Client: The target is the BRCT domain of DNA ligase from Treponema pallidum.

Target sequence: QAESPLRGKSFCFSGSLRNGDRATIHRIRALGGVVRTSVTRDLSYLIFESLSQPYRTAQKLKKEQGVALEIISEDEFCRLLDQASASCTHTGET

Starting minibinder sequence: SNLPLPALIAEAEAIIARVKAARTIDEVRAGLADVTALVAKNPGRDSKKRARADQEIQEAVDDSLKMPPSKEFDRQDVINIMEYYLRVLRAQ

Computed backbone of the complex, before any changes:
């Protein structure tokens, strides 16, 4: 609870959640993030597995209204989660 | 005439390389036409996932072409589209 590296960050997925996706959603929530079912102006991240309607909506919002929303691939998202976990533990060499 | 899978993968990678190197908005936007041409070379007759990807890609390209051009935004859009296609192709 005191360590929430994704606090204030919201995530929406375009396409099916495919990489053991219940575990992924639990991981986001454990790090303090929120998963949303739709794209809005205040969304933090759109993660695309496919180029379905949420991807296209996010592109339009970002291009036409300049919202801060970041559109990232699943691979980029995995790196974001890894970095969030490392930040939470004060990275030390082992 | 259909391209074999390794040639489709190579062309998708080439499209990414070309848009990364592109210096003008026209060169970047040509990447969208390149995507359309690539998808047309082997429409997803062998896989429902591939056919769905082809459809989604074409819809994304069509949407992008309707919006005003923006060099860096469109560059990333082509890259996103082709990275998605590569994941689908490599899973075949």
């Amino acid at each position: 609870q005191a360590e929430s590296p994704l606090r204030g960050k919201s995530f929406c997925f375009s396409g099916s959640l495919r990489n053991g996706d219940r575990a992924t959603i639990h991981r986001i929530r454990a790090l303090g993030g929120v998963v949303r079912t739709s794209v809005t102006r205040d969304l933090s991240y759109l993660i695309f597995e496919s180029l379905s309607q949420p991807y296209r909506t996010a592109q339009k919002l970002k291009k036409e209204q300049g919202v801060a929303l970041e559109i990232i691939s699943e691979d980029e998202f995995c790196r974001l989660l890894d970095q969030a976990s490392a930040s939470c533990t004060h990275t030390g060499e082992t | 005439s259909n391209l074999p899978l390794p040639a489709l993968i190579a062309e998708a990678e080439a499209i990414i390389a070309r848009v990364k190197a592109a210096r003008t908005i026209d060169e970047v936007r040509a990447g969208l036409a390149d995507v359309t041409a690539l998808v047309a070379k082997n429409p997803g007759r062998d896989s429902k996932k591939r056919a769905r990807a082809d459809q989604e890609i074409q819809e994304a390209v069509d949407d992008s072409l309707k919006m005003p051009p923006s060099k860096e935004f469109d560059r990333q859009d082509v890259i996103n589209i082709m990275e998605y296609y590569l994941r689908v192709l490599r899973a075949q």

Consultant: All structures and binding outcomes here are computed predictions, not laboratory measurements.

Client: The binder's Glu56 rests against target Leu51 and hydrogen-bonds to its backbone. Is the p.Glu56Lys variant predicted to be the better binder?

Consultant: No, predicted worse, so the starting design remains our baseline. Lysine still touches Leu51, but the hydrogen bond goes, as does binder Tyr84's contact with target Glu49. Packing alone probably cannot replace glutamate's polar contact.

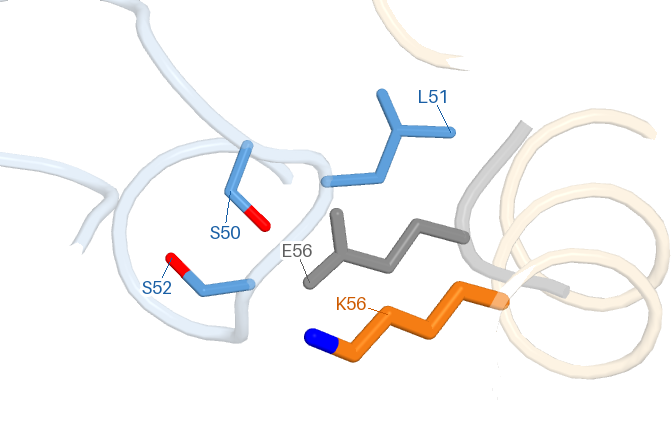
The p.Glu56Lys change, with the old side chain gray, the new one orange, and target Ser50, Leu51 and Ser52 blue. Each close-up shows one of several predicted models, with close polar atoms joined by dashes; only those that persist from model to model count as bonds in the text.

Client: Binder Asn80 lies against target Phe48 and Tyr55, hydrogen-bonding to the latter. Might p.Asn80Phe make a weaker binder?

Consultant: Yes, it is predicted weaker. The ring keeps both neighbours and reaches target Ile71, Ile72 and Ser73, but loses the hydrogen bond. Despite the extra contacts, this spot may suit a compact polar residue better.

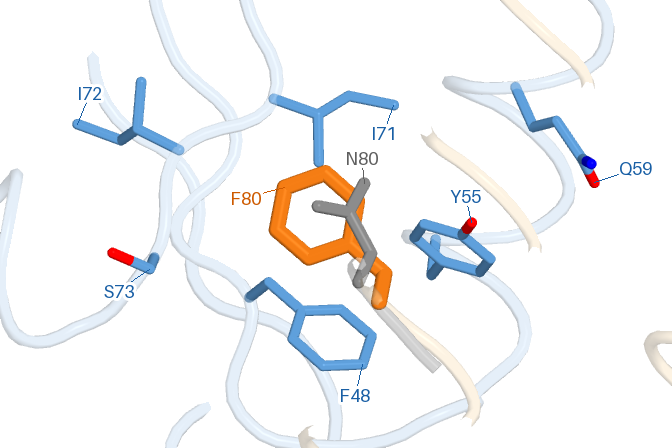
The p.Asn80Phe change among target Phe48, Tyr55, Ile71, Ile72 and Ser73.

Client: Binder Ser64 only grazes target Lys63, and binder Glu83 has no lasting partner. How would p.Ser64Ala/p.Glu83Thr fare against the baseline?

Consultant: Likely better, by prediction, and it becomes the baseline. Ala64 still grazes Lys63, Thr83 brushes target Ser73, and binder Arg87 loses its hydrogen bond to the backbone of target Glu49. These contacts don't explain the gain, and neither change can be credited alone.

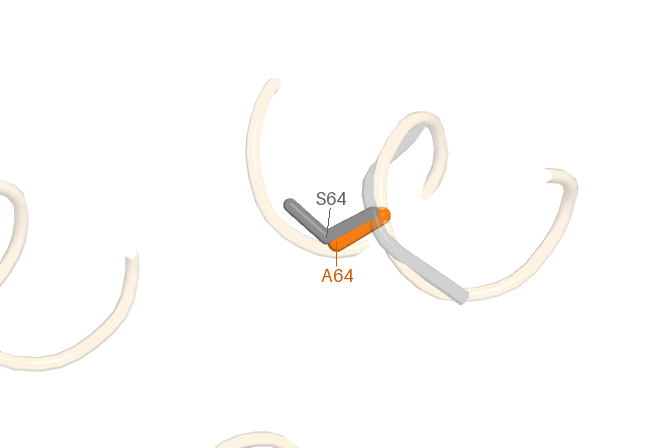
The p.Ser64Ala change, with no target residue near enough to draw.

Client: Binder Asn80 still meets target Phe48 and Tyr55, while binder Arg87 now forms salt bridges with target Glu74 and Asp75. Rate p.Asn80Met/p.Arg87Lys.

Consultant: Most likely harmful, with a large predicted loss. Methionine touches both rings without the hydrogen bond, and lysine bridges only to Glu74. Binder Glu56 also loses its bond to target Leu51. The thinner polar network may be responsible, though the two changes aren't separated.

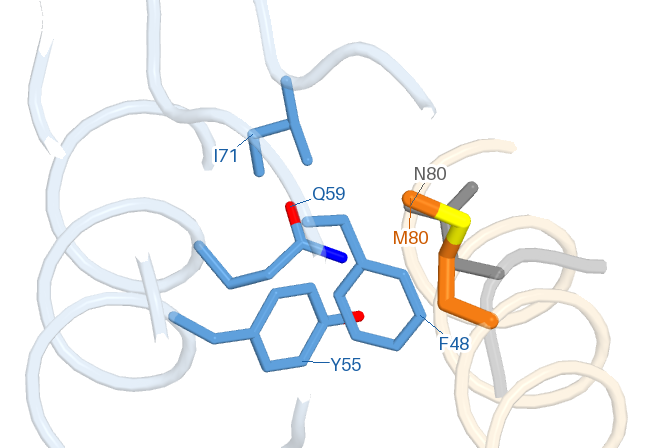
The p.Asn80Met change beside target Phe48, Tyr55, Gln59 and Ile71.

Client: Binder Glu56 bonds to target Leu51, and binder Tyr84 lies along target Glu49, Ser50 and Leu51. Does p.Glu56Met/p.Tyr84Pro bind more poorly, as my colleague thinks?

Consultant: Yes, it is predicted far poorer, with no reliable bound arrangement to read contacts from. Proline tends to disrupt helices and may distort the binder's fourth, while methionine lacks glutamate's carboxylate. Either could matter.

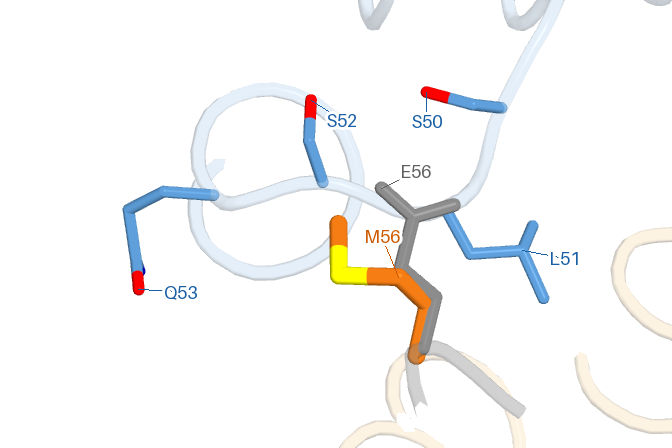
The p.Glu56Met change laid onto the earlier design's pose, near target Ser50, Leu51, Ser52 and Gln53.

Client: Binder Asp77, in the fourth helix, hydrogen-bonds to target Tyr55 and Gln59. Is p.Asp77Tyr predicted to bind better?

Consultant: No, predicted worse. Tyrosine leans on the same residues but bonds to neither. Its ring is perhaps too large for a place where a short polar group fits.

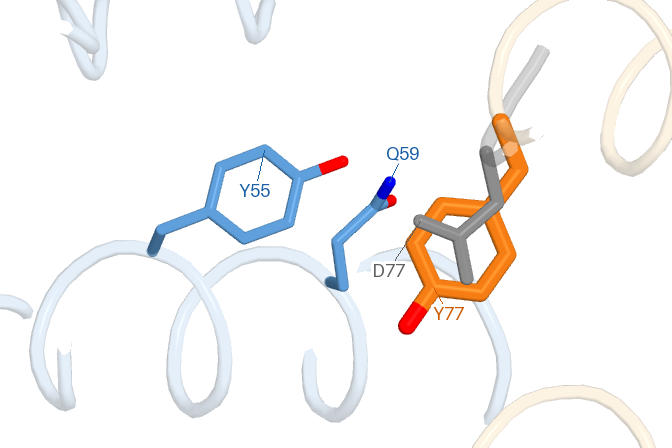
The p.Asp77Tyr change facing target Tyr55 and Gln59.

Client: Binder Arg87 pairs with target Glu74 and Asp75. I wonder whether p.Arg87Tyr weakens binding.

Consultant: Not weaker, just about equivalent in the prediction, so the baseline stays. Tyrosine finds no stable partner, and binder Glu56 loses its hydrogen bond to target Leu51. That suggests neither this bond nor those salt bridges are indispensable.

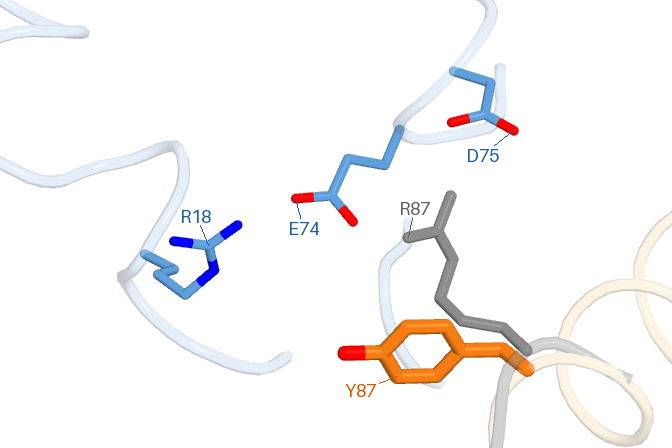
The p.Arg87Tyr change with target Arg18, Glu74 and Asp75.

Client: Binder Arg52 makes no consistent target contact, whereas binder Ile81 sits against target Leu51. Were the binder to carry p.Arg52Glu/p.Ile81Leu, how would it fare?

Consultant: It is expected to fall below the baseline. Glu52 has no partner either, and Leu81 still meets Leu51, so the contacts leave this unexplained. Altered branching or the charge reversal could contribute.

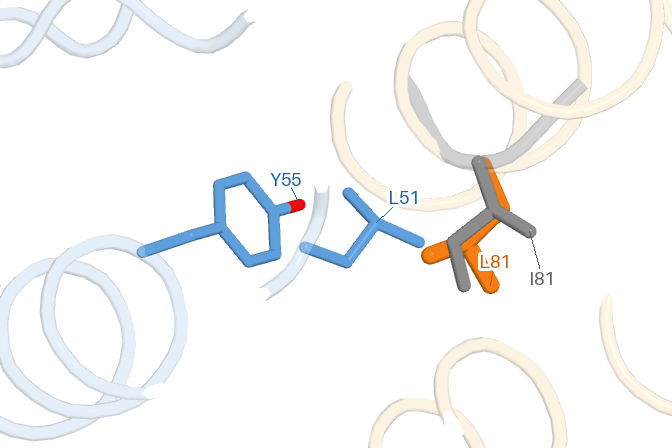
The p.Ile81Leu change next to target Leu51 and Tyr55.

Client: Back to binder Asp77 and its bonds to target Tyr55 and Gln59: rate p.Asp77Thr.

Consultant: Beneficial, the prediction says, and it is carried forward. Threonine keeps the Gln59 bond alone. Binder Asn80 also stops bonding to Tyr55, and binder Asp74 loses its salt bridge to target Lys63. Fewer bonds hardly explain a gain, but a small, uncharged polar residue may sit here more easily than aspartate, which is costly to shield from water, or bulky tyrosine.

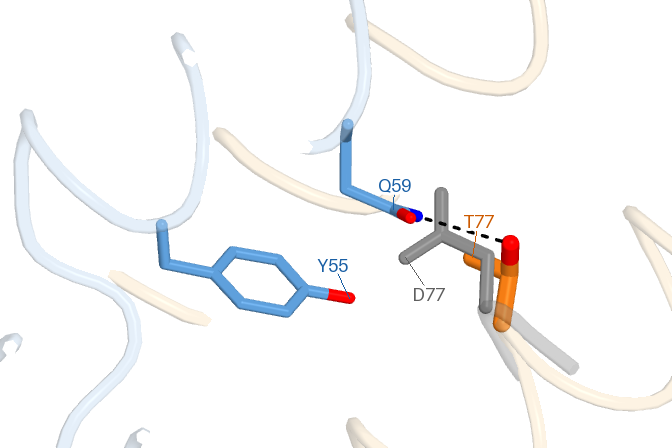
The p.Asp77Thr change facing target Tyr55 and Gln59.

Client: Binder Pro68, in a loop, makes a backbone hydrogen bond to target Lys63, and binder Tyr84 covers target Glu49 through Leu51. My colleague expects p.Pro68Tyr/p.Tyr84Gln to bind more poorly. Your opinion?

Consultant: The prediction agrees, by a wide margin, and gives no trustworthy placement on the target. Losing proline may loosen the loop, and glutamine lacks tyrosine's broad ring, but their effects can't be told apart.

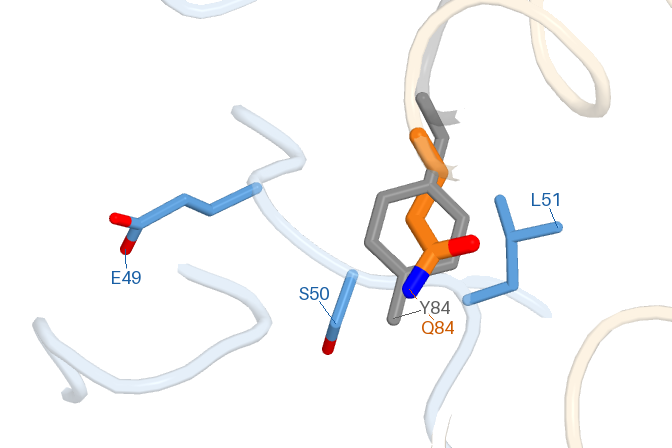
The p.Tyr84Gln change beside target Glu49, Ser50 and Leu51.

Client: Binder Glu59 forms a salt bridge with target Arg56. Binder Ala64 has no steady partner, binder Ser70 skims target Lys63, and binder Phe73 lies across target Gln59, Lys62 and Lys63. Is p.Glu59Leu/p.Ala64Ser/p.Ser70Asn/p.Phe73Ala predicted to be better?

Consultant: Yes, predicted better, making it the new baseline. Leu59 rests against target Arg56. The restored Ser64 hydrogen-bonds to target Lys63, Asn70 and Ala73 flank that lysine, and binder Asp74 regains its salt bridge to it. Target Gln59 trades its bond with binder Thr77 for a backbone hydrogen bond with binder Ala60. Removing the large ring may let the binder close around the lysine, though the gain belongs to the whole set.

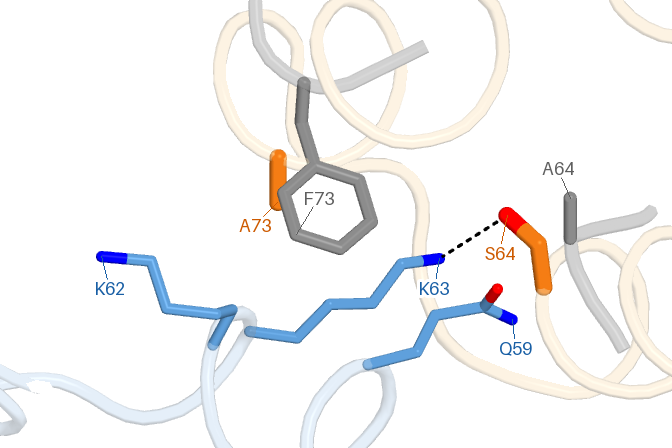
The p.Phe73Ala and p.Ala64Ser changes with target Gln59, Lys62 and Lys63.

Client: Binder Ser64 and Asp74 now both hold target Lys63. Could you tell me whether p.Ser64Leu/p.Asp74His makes a weaker binder?

Consultant: Yes, much weaker as modelled. Leu64 only brushes target Gln59, His74 has no lasting contact, and binder Pro68 and Asn70 also let go of Lys63. New contacts elsewhere, including a salt bridge from binder Arg87 to target Glu49, don't compensate. The lysine probably needs its polar, negatively charged surroundings.

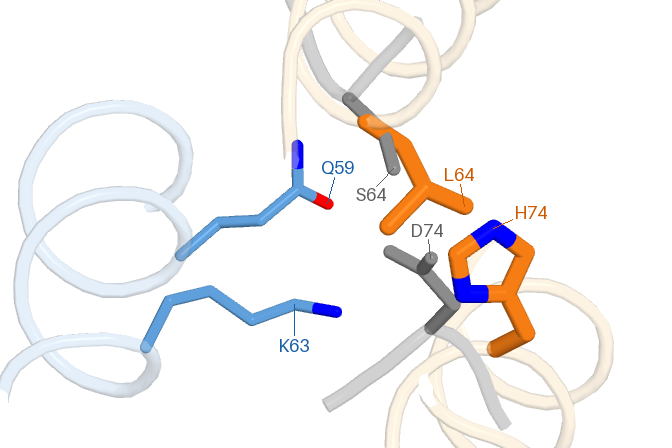
The p.Ser64Leu and p.Asp74His changes near target Gln59 and Lys63.

Client: In this baseline, binder Asn80 touches target Phe48 and Tyr55 without a hydrogen bond. How would p.Asn80Phe fare now?

Consultant: Far worse than the baseline, by prediction. The ring again reaches target Ile71 through Ser73, while binder Glu56, Ala60 and Ser64 each lose a hydrogen bond involving backbone. With no Asn80 bond to lose, the likelier cause is bulk shifting how the binder's third helix meets the target.

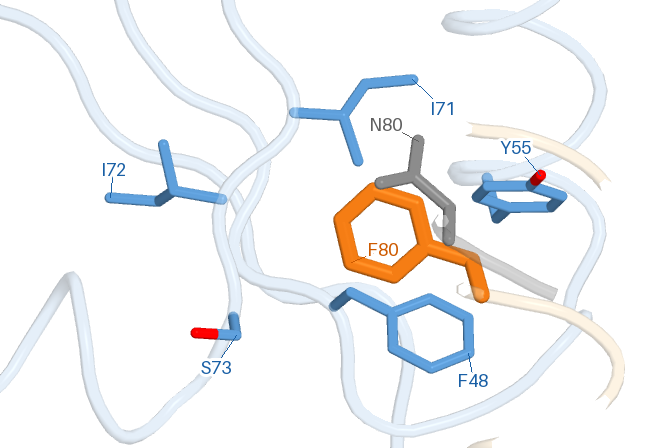
The p.Asn80Phe change with target Phe48, Tyr55, Ile71, Ile72 and Ser73.

Client: Binder Ala60 has that backbone bond to target Gln59, and binder Asn80 adjoins target Phe48 and Tyr55. How do you rate p.Ala60Lys/p.Asn80Ser?

Consultant: Very harmful, according to the prediction, and no dependable complex emerges. A long, positive lysine may crowd an already basic target helix, and serine may be too short to reach the rings. Both remain conjecture.

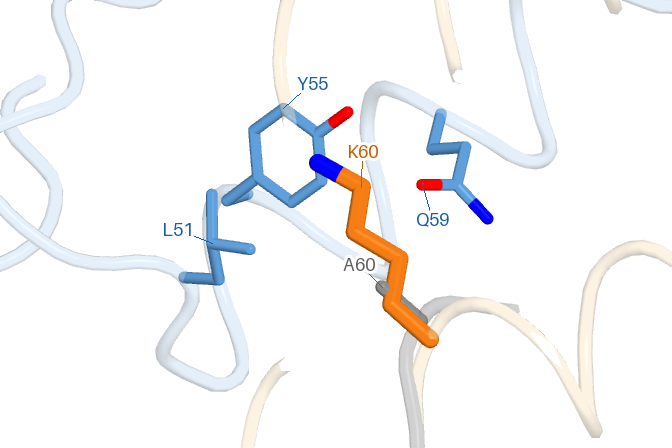
The p.Ala60Lys change laid onto the earlier design's pose, near target Leu51, Tyr55 and Gln59.

Client: Take p.Asn80Asp alone, at that same spot against target Phe48 and Tyr55. Is it true, as my colleague thinks, that it binds more poorly?

Consultant: Yes, computed binding is poorer. Aspartate keeps the packing and adds hydrogen bonds to target Tyr55 and Gln59, while binder Ala60 loses its bond to Gln59. Since the size hardly changes, placing a charge against the rings may cost more than the bonds return.

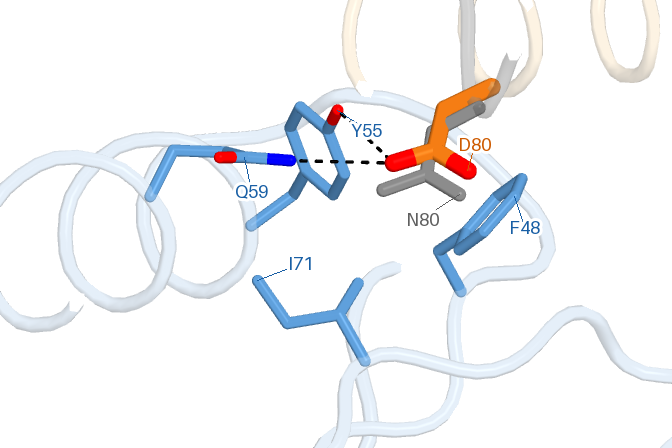
The p.Asn80Asp change among target Phe48, Tyr55, Gln59 and Ile71.

Client: Binder Glu56 and Tyr84 meet the target's Leu51 loop, binder Ala60 bonds to target Gln59, and binder Arg87 pairs with target Glu74. Is p.Glu56Arg/p.Ala60Met/p.Tyr84Trp/p.Arg87Gln predicted to be better?

Consultant: No, predicted far worse, with the binder's position too uncertain to assign contacts. Larger side chains at binder positions 56, 60 and 84 could overcrowd the interface, but none can be blamed individually.

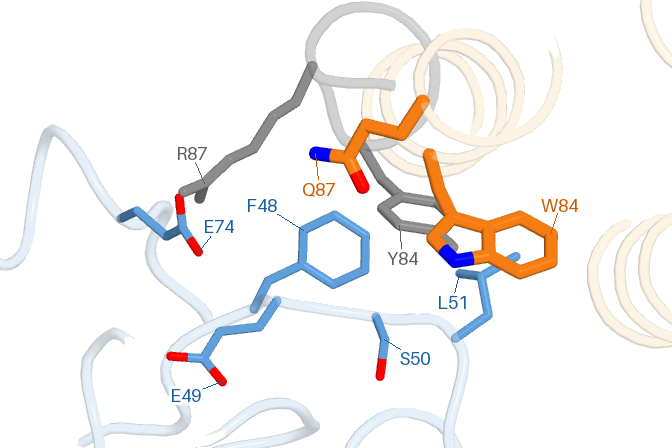
The p.Tyr84Trp and p.Arg87Gln changes with target Phe48, Glu49, Ser50, Leu51 and Glu74.

Client: Binder Asp63 forms salt bridges with target Arg56 and Lys60. Binder Ile57 just reaches target Leu51, and binder Pro69 and Gln76 have no regular partners. Might p.Ile57Leu/p.Asp63Glu/p.Pro69Val/p.Gln76Phe weaken binding?

Consultant: Yes, predicted binding drops sharply. Glu63 touches both basic residues but bridges only to Lys60, and the other changed residues gain nothing. Binder Met67, Thr77 and Arg87 lose packing against target Lys60, Gln59 and Glu74, respectively. The longer acid or a loop loosened by losing proline may disturb the fit.

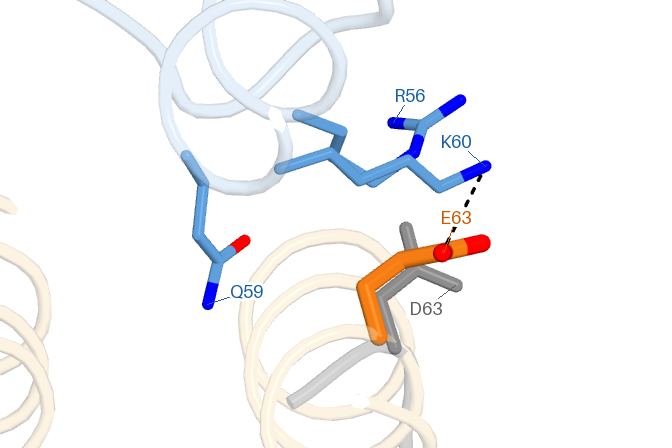
The p.Asp63Glu change facing target Arg56, Gln59 and Lys60.

Client: Which design comes out best overall?

Consultant: The one carrying p.Glu59Leu/p.Ser70Asn/p.Phe73Ala/p.Asp77Thr/p.Glu83Thr, with binder position 64 back at its original serine. It is predicted to bind far better than the start, with a confidently modelled interface.

Final sequence: SNLPLPALIAEAEAIIARVKAARTIDEVRAGLADVTALVAKNPGRDSKKRARADQEIQLAVDDSLKMPPNKEADRQTVINIMTYYLRVLRAQ

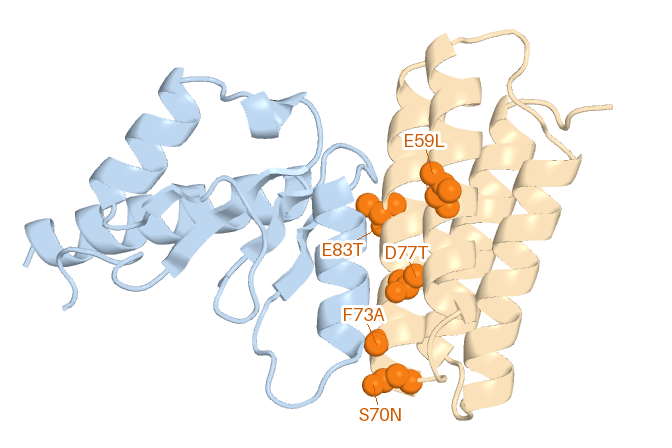
The whole final complex, with the target pale blue, the binder pale orange, and side chains that differ from the start as orange spheres.

Client: So what does this target want from a binder?

Consultant: The predictions favor compact polar partners for its basic helix. Binder Ser64, Asp74 and the Pro68 backbone bond to target Lys63, with binder Met67, Asn70 and Ala73 packed around it. Binder Asp63 supplies a short acid for target Arg56 and Lys60, and binder Leu59 lies against that arginine. Facing target Gln59, they favor small residues, the binder's Ala60 and Thr77.

Around target Leu51, they favor keeping binder Glu56, branched Ile81 and aromatic Tyr84. Against target Phe48 and Tyr55, the binder's neutral Asn80 is preferred, with its Thr83 also touching Phe48. Binder Arg87 appears replaceable, at least by tyrosine.

They disfavor lysine at binder position 56, a large ring at 77 or 80, and a negative charge at 80. Replacing Tyr84, enlarging Ala60 or stripping target Lys63 of its partners also looks risky, though that evidence comes only from combined changes. Throughout, suitable size and charge are a better guide to predicted binding than extra contacts.